# Designing a minibinder for Dicer homolog 3

The surface covered by this binder is a largely hydrophobic patch on endoribonuclease Dicer homolog 3 from Pentapetalae. Two target helices and a short stretch of strand and loop form it, and the second and third helices of a 65-residue minibinder lie across it.

Target sequence: MKKGGPRSALYDLCKKVQWPMPTFDTTETKSRNAIEFGEGPQKRKGFDSHVSKIILKMLSFGVVECEGEARADKKTSYDSAGLVMLQKWGQVIIGGSILEA

Starting binder: SNYSYAEIAEELERLLDEALREGDKEMIQKVVTDVFRTVEESPRSGREYARVLRIAQRIIRKVLN

Predicted structure:
Amino acid sequence: MKKGGPRSALYDLCKKVQWPMPTFDTTETKSRNAIEFGEGPQKRKGFDSHVSKIILKMLSFGVVECEGEARADKKTSYDSAGLVMLQKWGQVIIGGSILEA
Amino acid sequence: SNYSYAEIAEELERLLDEALREGDKEMIQKVVTDVFRTVEESPRSGREYARVLRIAQRIIRKVLN
Repeated sequence: MKKGGPRSALYDLCKKVQWPMPTFDTTETKSRNAIEFGEGPQKRKGFDSHVSKIILKMLSFGVVECEGEARADKKTSYDSAGLVMLQKWGQVIIGGSILEA
Repeated sequence: SNYSYAEIAEELERLLDEALREGDKEMIQKVVTDVFRTVEESPRSGREYARVLRIAQRIIRKVLN
């Protein structure tokens, strides 16, 4: 299966126009009590809350940052932040396709 | 009097087409940056936004191909 989807297109765009690749900044907050993350059947529980910010440097336009929702681990917090940015810019990059979460 | 966002996007595509023909990497970068700015600044509803978005998508497809 080919890597297709909006994050791949975003990375390809950065390469072609010579922008820095996107980076992530994650804040972890610990809790004594279990925290629920997500909604519906995708709910997860954990004691550590992770919020990530994805950062894209568009040189002369400036820096674009999108903050995701709190998640149970670092990886899913990256996905959340990436989804927010892709929802904002994905219609431009891939023509309005539904983004993978 | 003033240019609409759709008219700005159309001019950006014209500039992109020329930059691609000439291999002008700096102009390609500038056009892509300005496309994202134009989409960001456009009101998020109506026929004008739909047209701006369609033009922007076309520009990005040309850059990625």

All structures and effects on binding described here come from computer prediction, not laboratory measurement. Each variant makes one change to the incumbent, the best binder so far, and is compared with it.

## 1. Phe36 to Val

Can a smaller hydrophobic residue replace the binder's Phe36? This helix 2 ring touches the target's Leu13, Trp19, Met58, Trp89, Val92 and Ile93.

Prediction: The change is deleterious. No reliable complex emerges, probably because valine leaves much of this pocket empty.

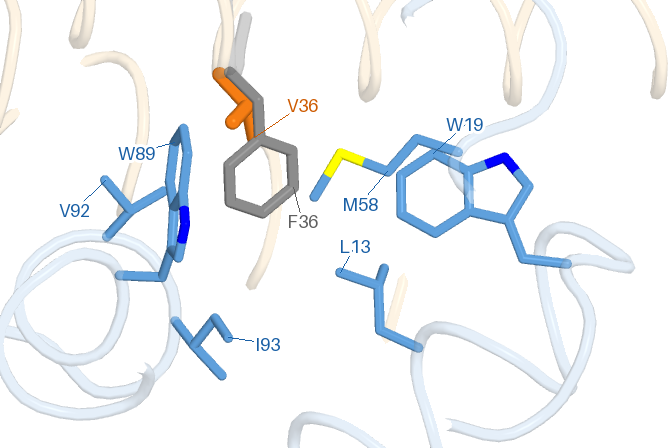
Phe36 to Val, overlaid on the incumbent's pose near Trp19 and Trp89, with the old side chain gray, the new orange and target residues blue. Each close-up shows one of several predicted models, with close polar atoms joined by dashes; only those that persist from model to model count as bonds in the text.

## 2. Leu53 to Phe

On helix 3, Leu53 rests against the target's Gln91. What happens with a ring here?

Prediction: The variant scores below the incumbent, and its placement is uncertain. A rigid ring may fit less easily than leucine.

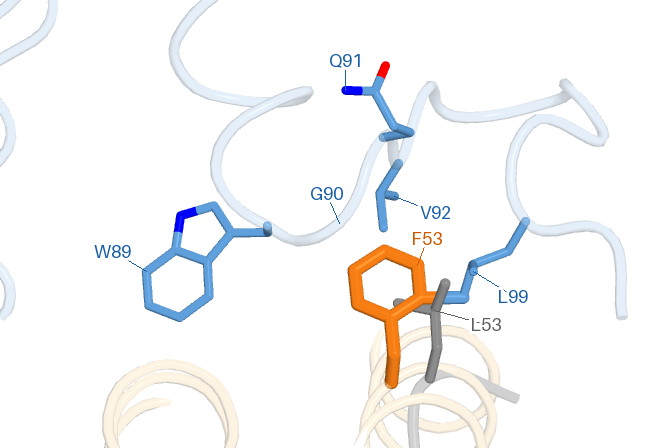
Leu53 to Phe, beside the target's Gln91 and Val92.

## 3. Thr33 to Asp

Thr33, on helix 2, touches the target's Phe61. How does an acid fare in its place?

Prediction: Binding is greatly reduced, with no dependable binding arrangement. Burying a charge beside an aromatic ring is probably costly.

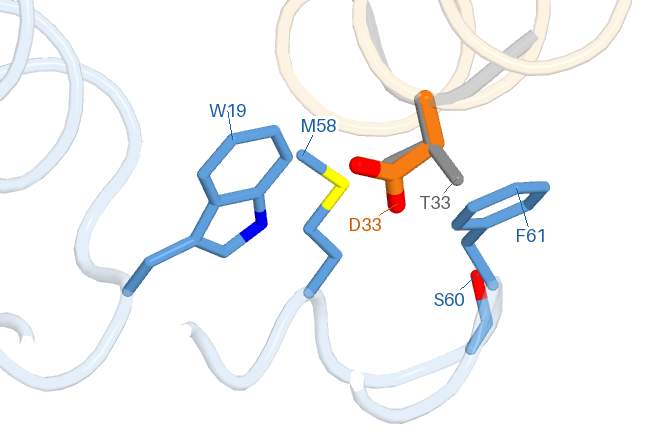
Thr33 to Asp, overlaid on the incumbent's pose near the target's Trp19 and Phe61.

## 4. Arg37 to Met

One turn along, Arg37 also lies against the target's Phe61. Would uncharged methionine suit that neighbor?

Prediction: The change is computed to be unfavorable, and the docking becomes uncertain. Arginine's charged, hydrogen-bonding tip may contribute something that a hydrophobic chain cannot.

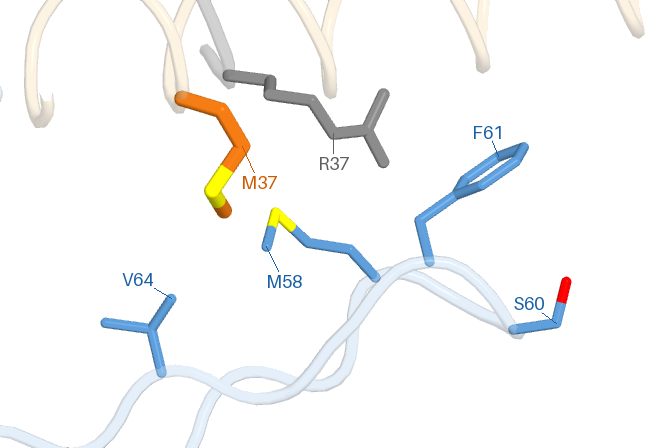
Arg37 to Met, near the target's Ser60 and Phe61.

## 5. Gln29 to Leu

Gln29, early in helix 2, touches the target's Val17 and Leu59 and hydrogen-bonds to the Val17 backbone. Is leucine a good exchange?

Prediction: This is a much poorer predicted binder. It finds no convincing position, plausibly because leucine cannot make the backbone hydrogen bond.

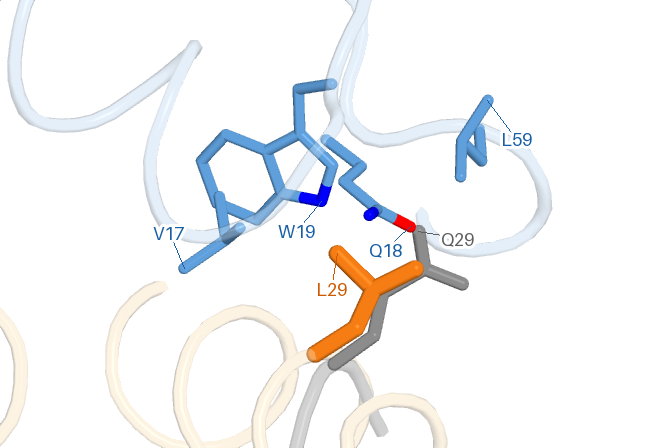
Gln29 to Leu, near the target's Val17 and Leu59.

## 6. Ile60 to His

What does histidine do in place of Ile60, a helix 3 residue lying against the target's Leu13 and Ile93?

Prediction: The change is strongly deleterious, leaving the complex ill defined. A polar ring is probably a poor match for these aliphatic neighbors.

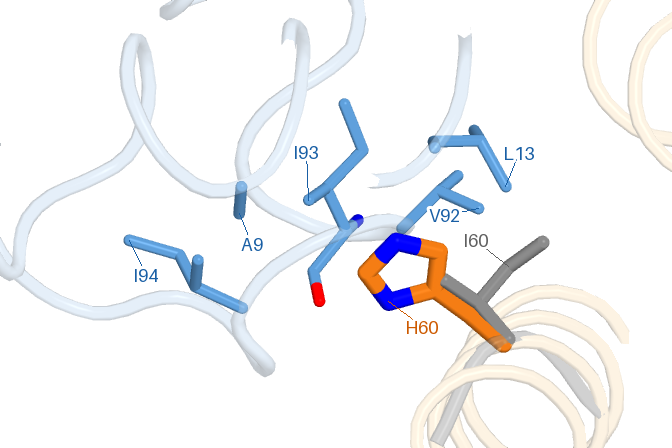
Ile60 to His, overlaid on the incumbent's pose near the target's Leu13 and Ile93.

## 7. Gln57 to His

Gln57, on helix 3, touches the target's Gln91, Val92 and Gly95 and hydrogen-bonds to the Gln91 backbone. How does histidine fare here?

Prediction: Binding is improved, and His57 is carried forward. It hydrogen-bonds to the target's Val92 backbone and touches Val92, Ile94 and Gly95. The ring may suit the end of this target helix by offering both a hydrogen-bond donor and a flat packing face.

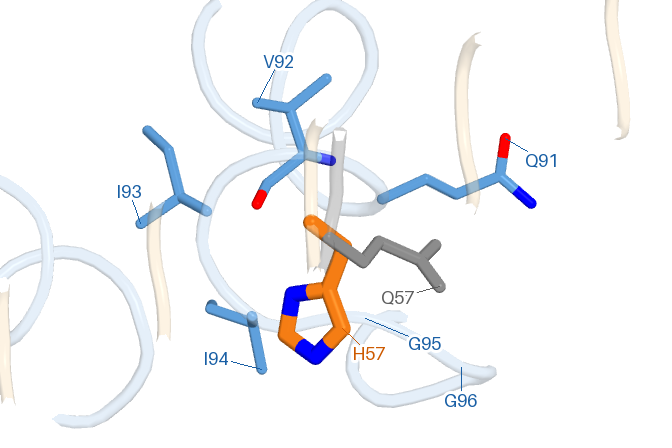
Gln57 to His, beside the target's Gln91, Val92, Ile94 and Gly95.

## 8. Glu40 to Thr

In the new incumbent, Glu40 of helix 2 touches the target's Phe61 and Trp89 and forms a salt bridge with Lys88. What follows from a short, neutral replacement?

Prediction: The variant scores far below the incumbent. Thr40 keeps only the Phe61 contact, and the binder's Arg37 loses a hydrogen bond to the target's Ser60 backbone. Removing the negative charge may be part of the cost.

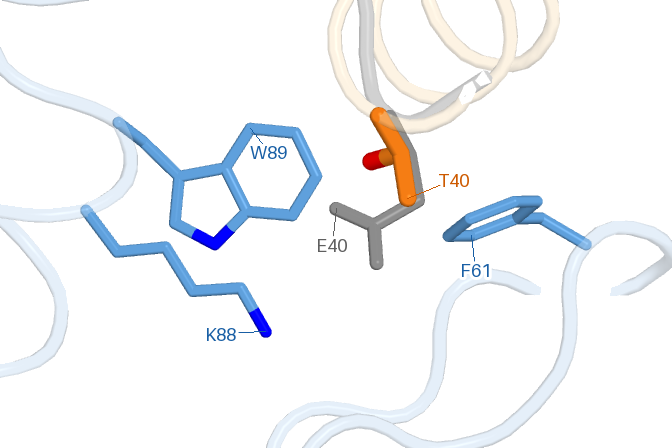
Glu40 to Thr, near the target's Phe61, Lys88 and Trp89.

## 9. Pro43 to Arg

Pro43, at the end of helix 2, has no lasting contact with the target. Does arginine here make a difference?

Prediction: The change is beneficial, and Arg43 joins the incumbent. It has no lasting contact either, and the binder's Glu40 stops touching the target's Trp89. The contacts do not explain the gain.

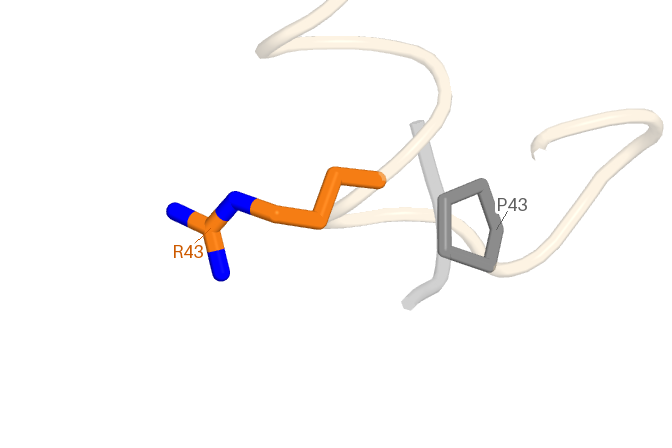
Pro43 to Arg, with no target residue near enough to draw.

## 10. Phe36 to Tyr

Phe36 now touches the target's Phe61 as well as its original pocket. Is there room for a hydroxyl on the ring?

Prediction: The change is computed to be highly unfavorable, and no trustworthy complex forms. The hydroxyl may crowd the pocket or be buried without a partner.

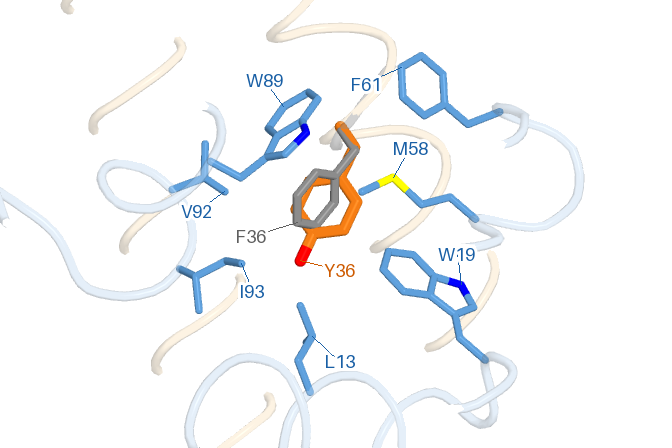
Phe36 to Tyr, overlaid on the incumbent's pose near the target's Trp19, Phe61 and Trp89.

## 11. Phe36 to Leu

Can leucine take over from Phe36 among the target's Trp19, Phe61, Trp89 and their aliphatic neighbors?

Prediction: Binding is sharply reduced, and the binder's position is unresolved. Hydrophobicity alone seems insufficient without the ring's size and flat shape.

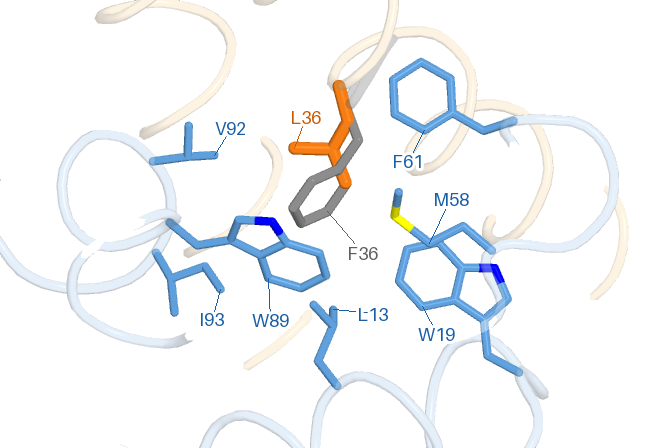
Phe36 to Leu, among the target's Leu13, Trp19, Phe61 and Trp89.

## 12. Val39 to His

Val39, on helix 2, sits against the target's Trp89 and Val92. What would histidine bring?

Prediction: The result is a far poorer predicted binder. His39 keeps both contacts. Elsewhere, the binder's Glu40 and Leu53 gain contacts with the target's Trp89 and Val92, respectively, and the binder's Leu64 forms a backbone hydrogen bond with the target's Lys16. These contacts do not account for the loss, though partly burying a polar ring might.

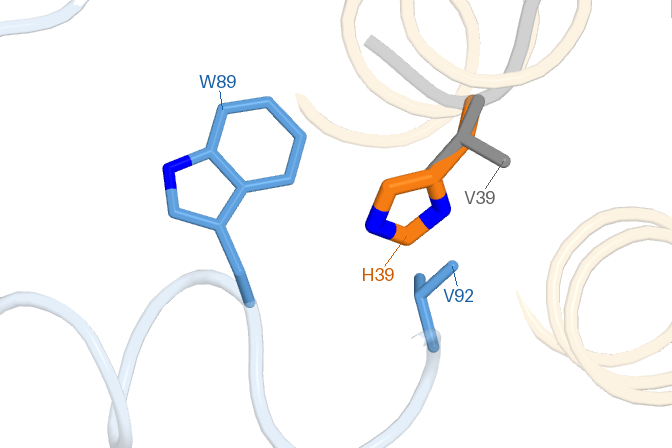
Val39 to His, against the target's Trp89 and Val92.

## 13. Glu40 to Asp

Glu40 now touches only the target's Phe61. What if the acid is one carbon shorter?

Prediction: The variant scores above the incumbent and replaces it. Asp40 still touches Phe61. The binder's Arg43 now hydrogen-bonds to the target's Lys88 backbone and leans on Trp89, while the binder's Leu53 reaches the target's Val92. Unlike threonine, aspartate keeps the charge, and it may help position Arg43.

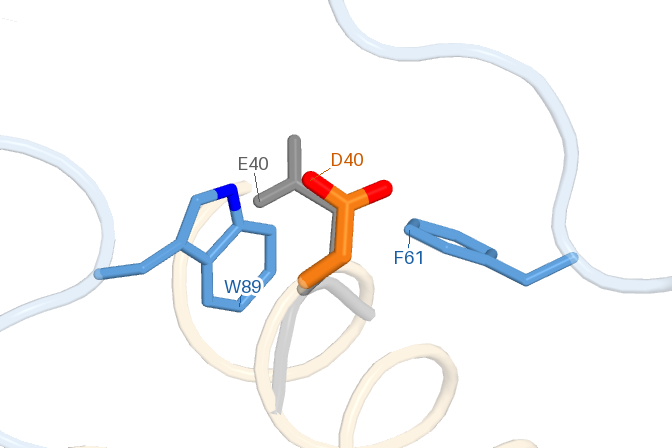
Glu40 to Asp, near the target's Phe61 and Trp89.

## 14. Arg43 to Thr

With Arg43 engaging the target's Lys88 backbone and Trp89, can threonine serve instead?

Prediction: The change is strongly deleterious. Thr43 makes no lasting contact, and the binder's Leu53 loses the target's Val92. Threonine is probably too short to span the gap.

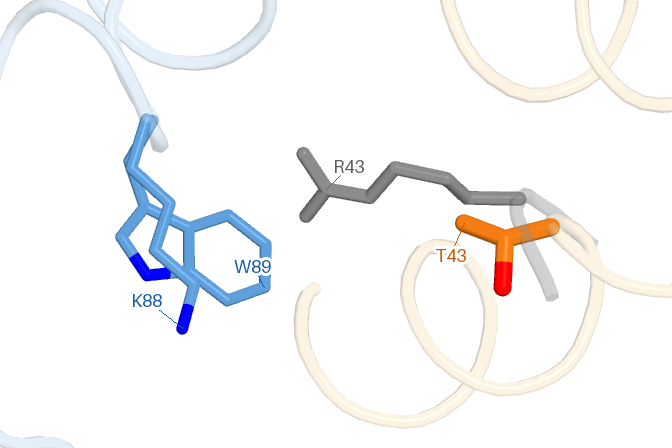
Arg43 to Thr, near the target's Lys88 and Trp89.

## 15. Ile60 to Trp

Ile60 still lies against the target's Leu13 and Ile93. How does a larger hydrophobic residue compare?

Prediction: Binding is greatly reduced, with no reliable placement. Taken with histidine, this suggests a space shaped for a compact aliphatic chain.

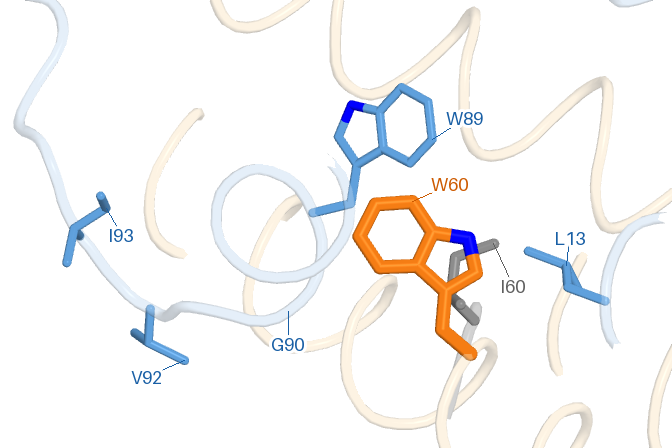
Ile60 to Trp, near the target's Leu13, Val92 and Ile93.

## 16. Phe36 to Met

Could flexible methionine adapt to the pocket that Phe36 fills between the target's Leu13, Trp19 and Trp89?

Prediction: The variant scores far below the incumbent. Met36 touches only Trp89, and the binder's Arg43 loses its contact with that residue. A slender chain apparently cannot reach all the walls as the ring does.

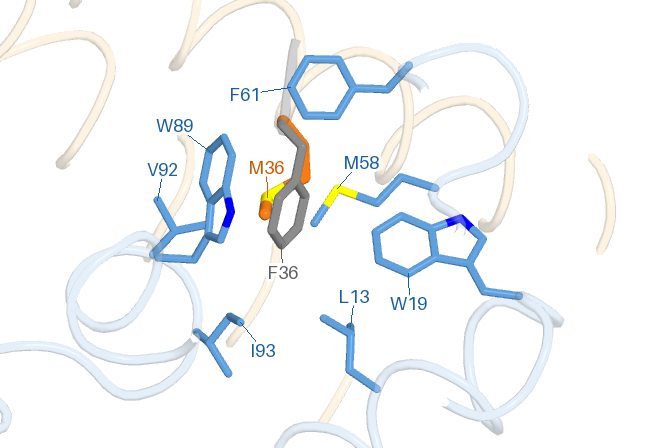
Phe36 to Met, among the target's Leu13, Trp19, Met58 and Trp89.

## 17. Gln29 to Asn

Gln29 now hydrogen-bonds to the backbone of the target's Val17 and Gln18 and touches Val17 and Leu59. What does a shorter amide do?

Prediction: The change is computed to be very unfavorable. Asn29 retains only its Val17 interactions. The binder's Thr33 and Arg37 lose hydrogen bonds to the target's Trp19 and Ser60, respectively, and the binder's Phe36 loses the target's Phe61. The shorter reach may shift helix 2, so both the amide and its length seem to matter.

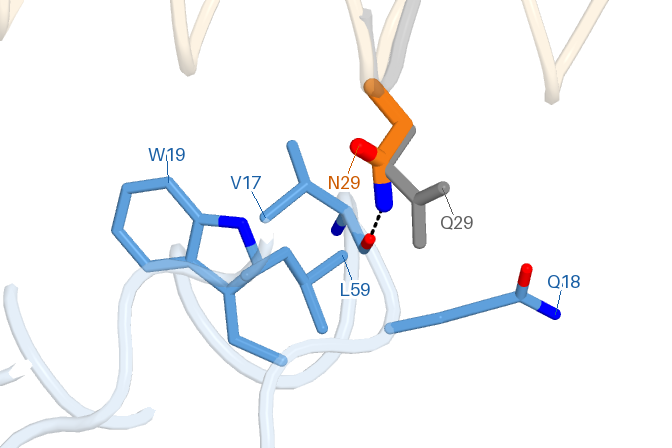
Gln29 to Asn, near the target's Val17, Gln18 and Leu59.

## 18. Val39 to Glu

How does glutamate fare in place of Val39, against the target's Trp89 and Val92?

Prediction: This is a much poorer predicted binder, with no well-defined complex. As with histidine, a larger polar group probably suits this hydrophobic spot badly.

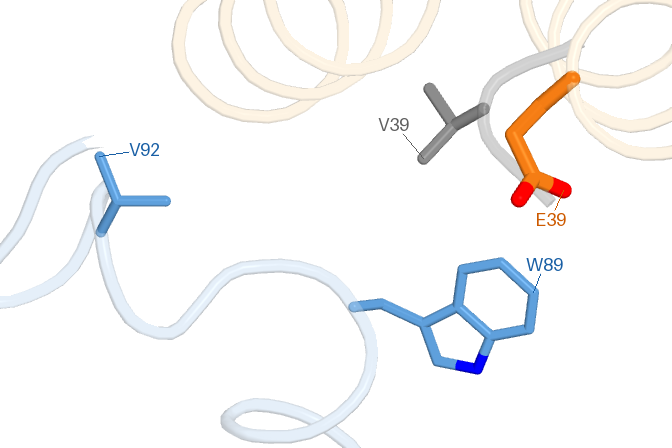
Val39 to Glu, near the target's Trp89 and Val92.

## What this target wants

The best design carries Gln57 to His, Pro43 to Arg and Glu40 to Asp. It is a far better predicted binder than the start, and its interface is modelled with confidence.

Final binder: SNYSYAEIAEELERLLDEALREGDKEMIQKVVTDVFRTVDESRRSGREYARVLRIAHRIIRKVLN

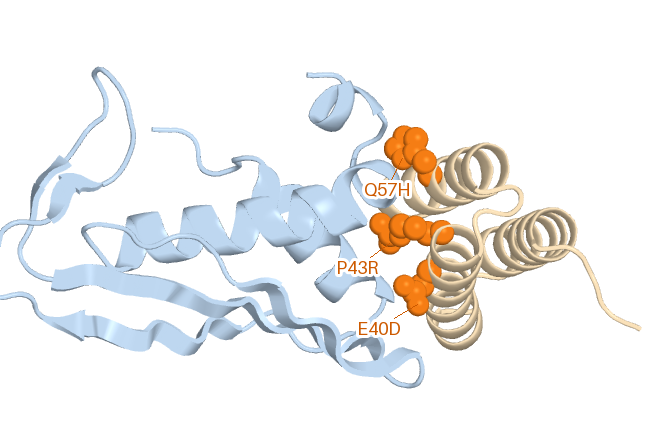
The final complex, with the target pale blue, the binder pale orange and the changed side chains as orange spheres.

The predictions favor a closely fitted hydrophobic center. The binder's Phe36 fills the pocket lined by the target's Leu13, Trp19, Met58, Phe61, Trp89, Val92 and Ile93, and it outperforms Val, Leu, Met and Tyr. Around it, the binder's Val39, Leu53 and Ile60 do best as aliphatic residues. Avoid rings at all three, and an acid at position 39.

At the rim, the predictions favor polar binder side chains that reach the target's backbone: Gln29 to Val17 and Gln18, Arg37 to Ser60, Arg43 to Lys88, and His57 to Val92. Beside the target's Phe61, they prefer neutral threonine at binder position 33 and a short acid at 40. Avoid aspartate at 33, hydrophobic replacements at 29 and 37, and shorter side chains at 29 and 43.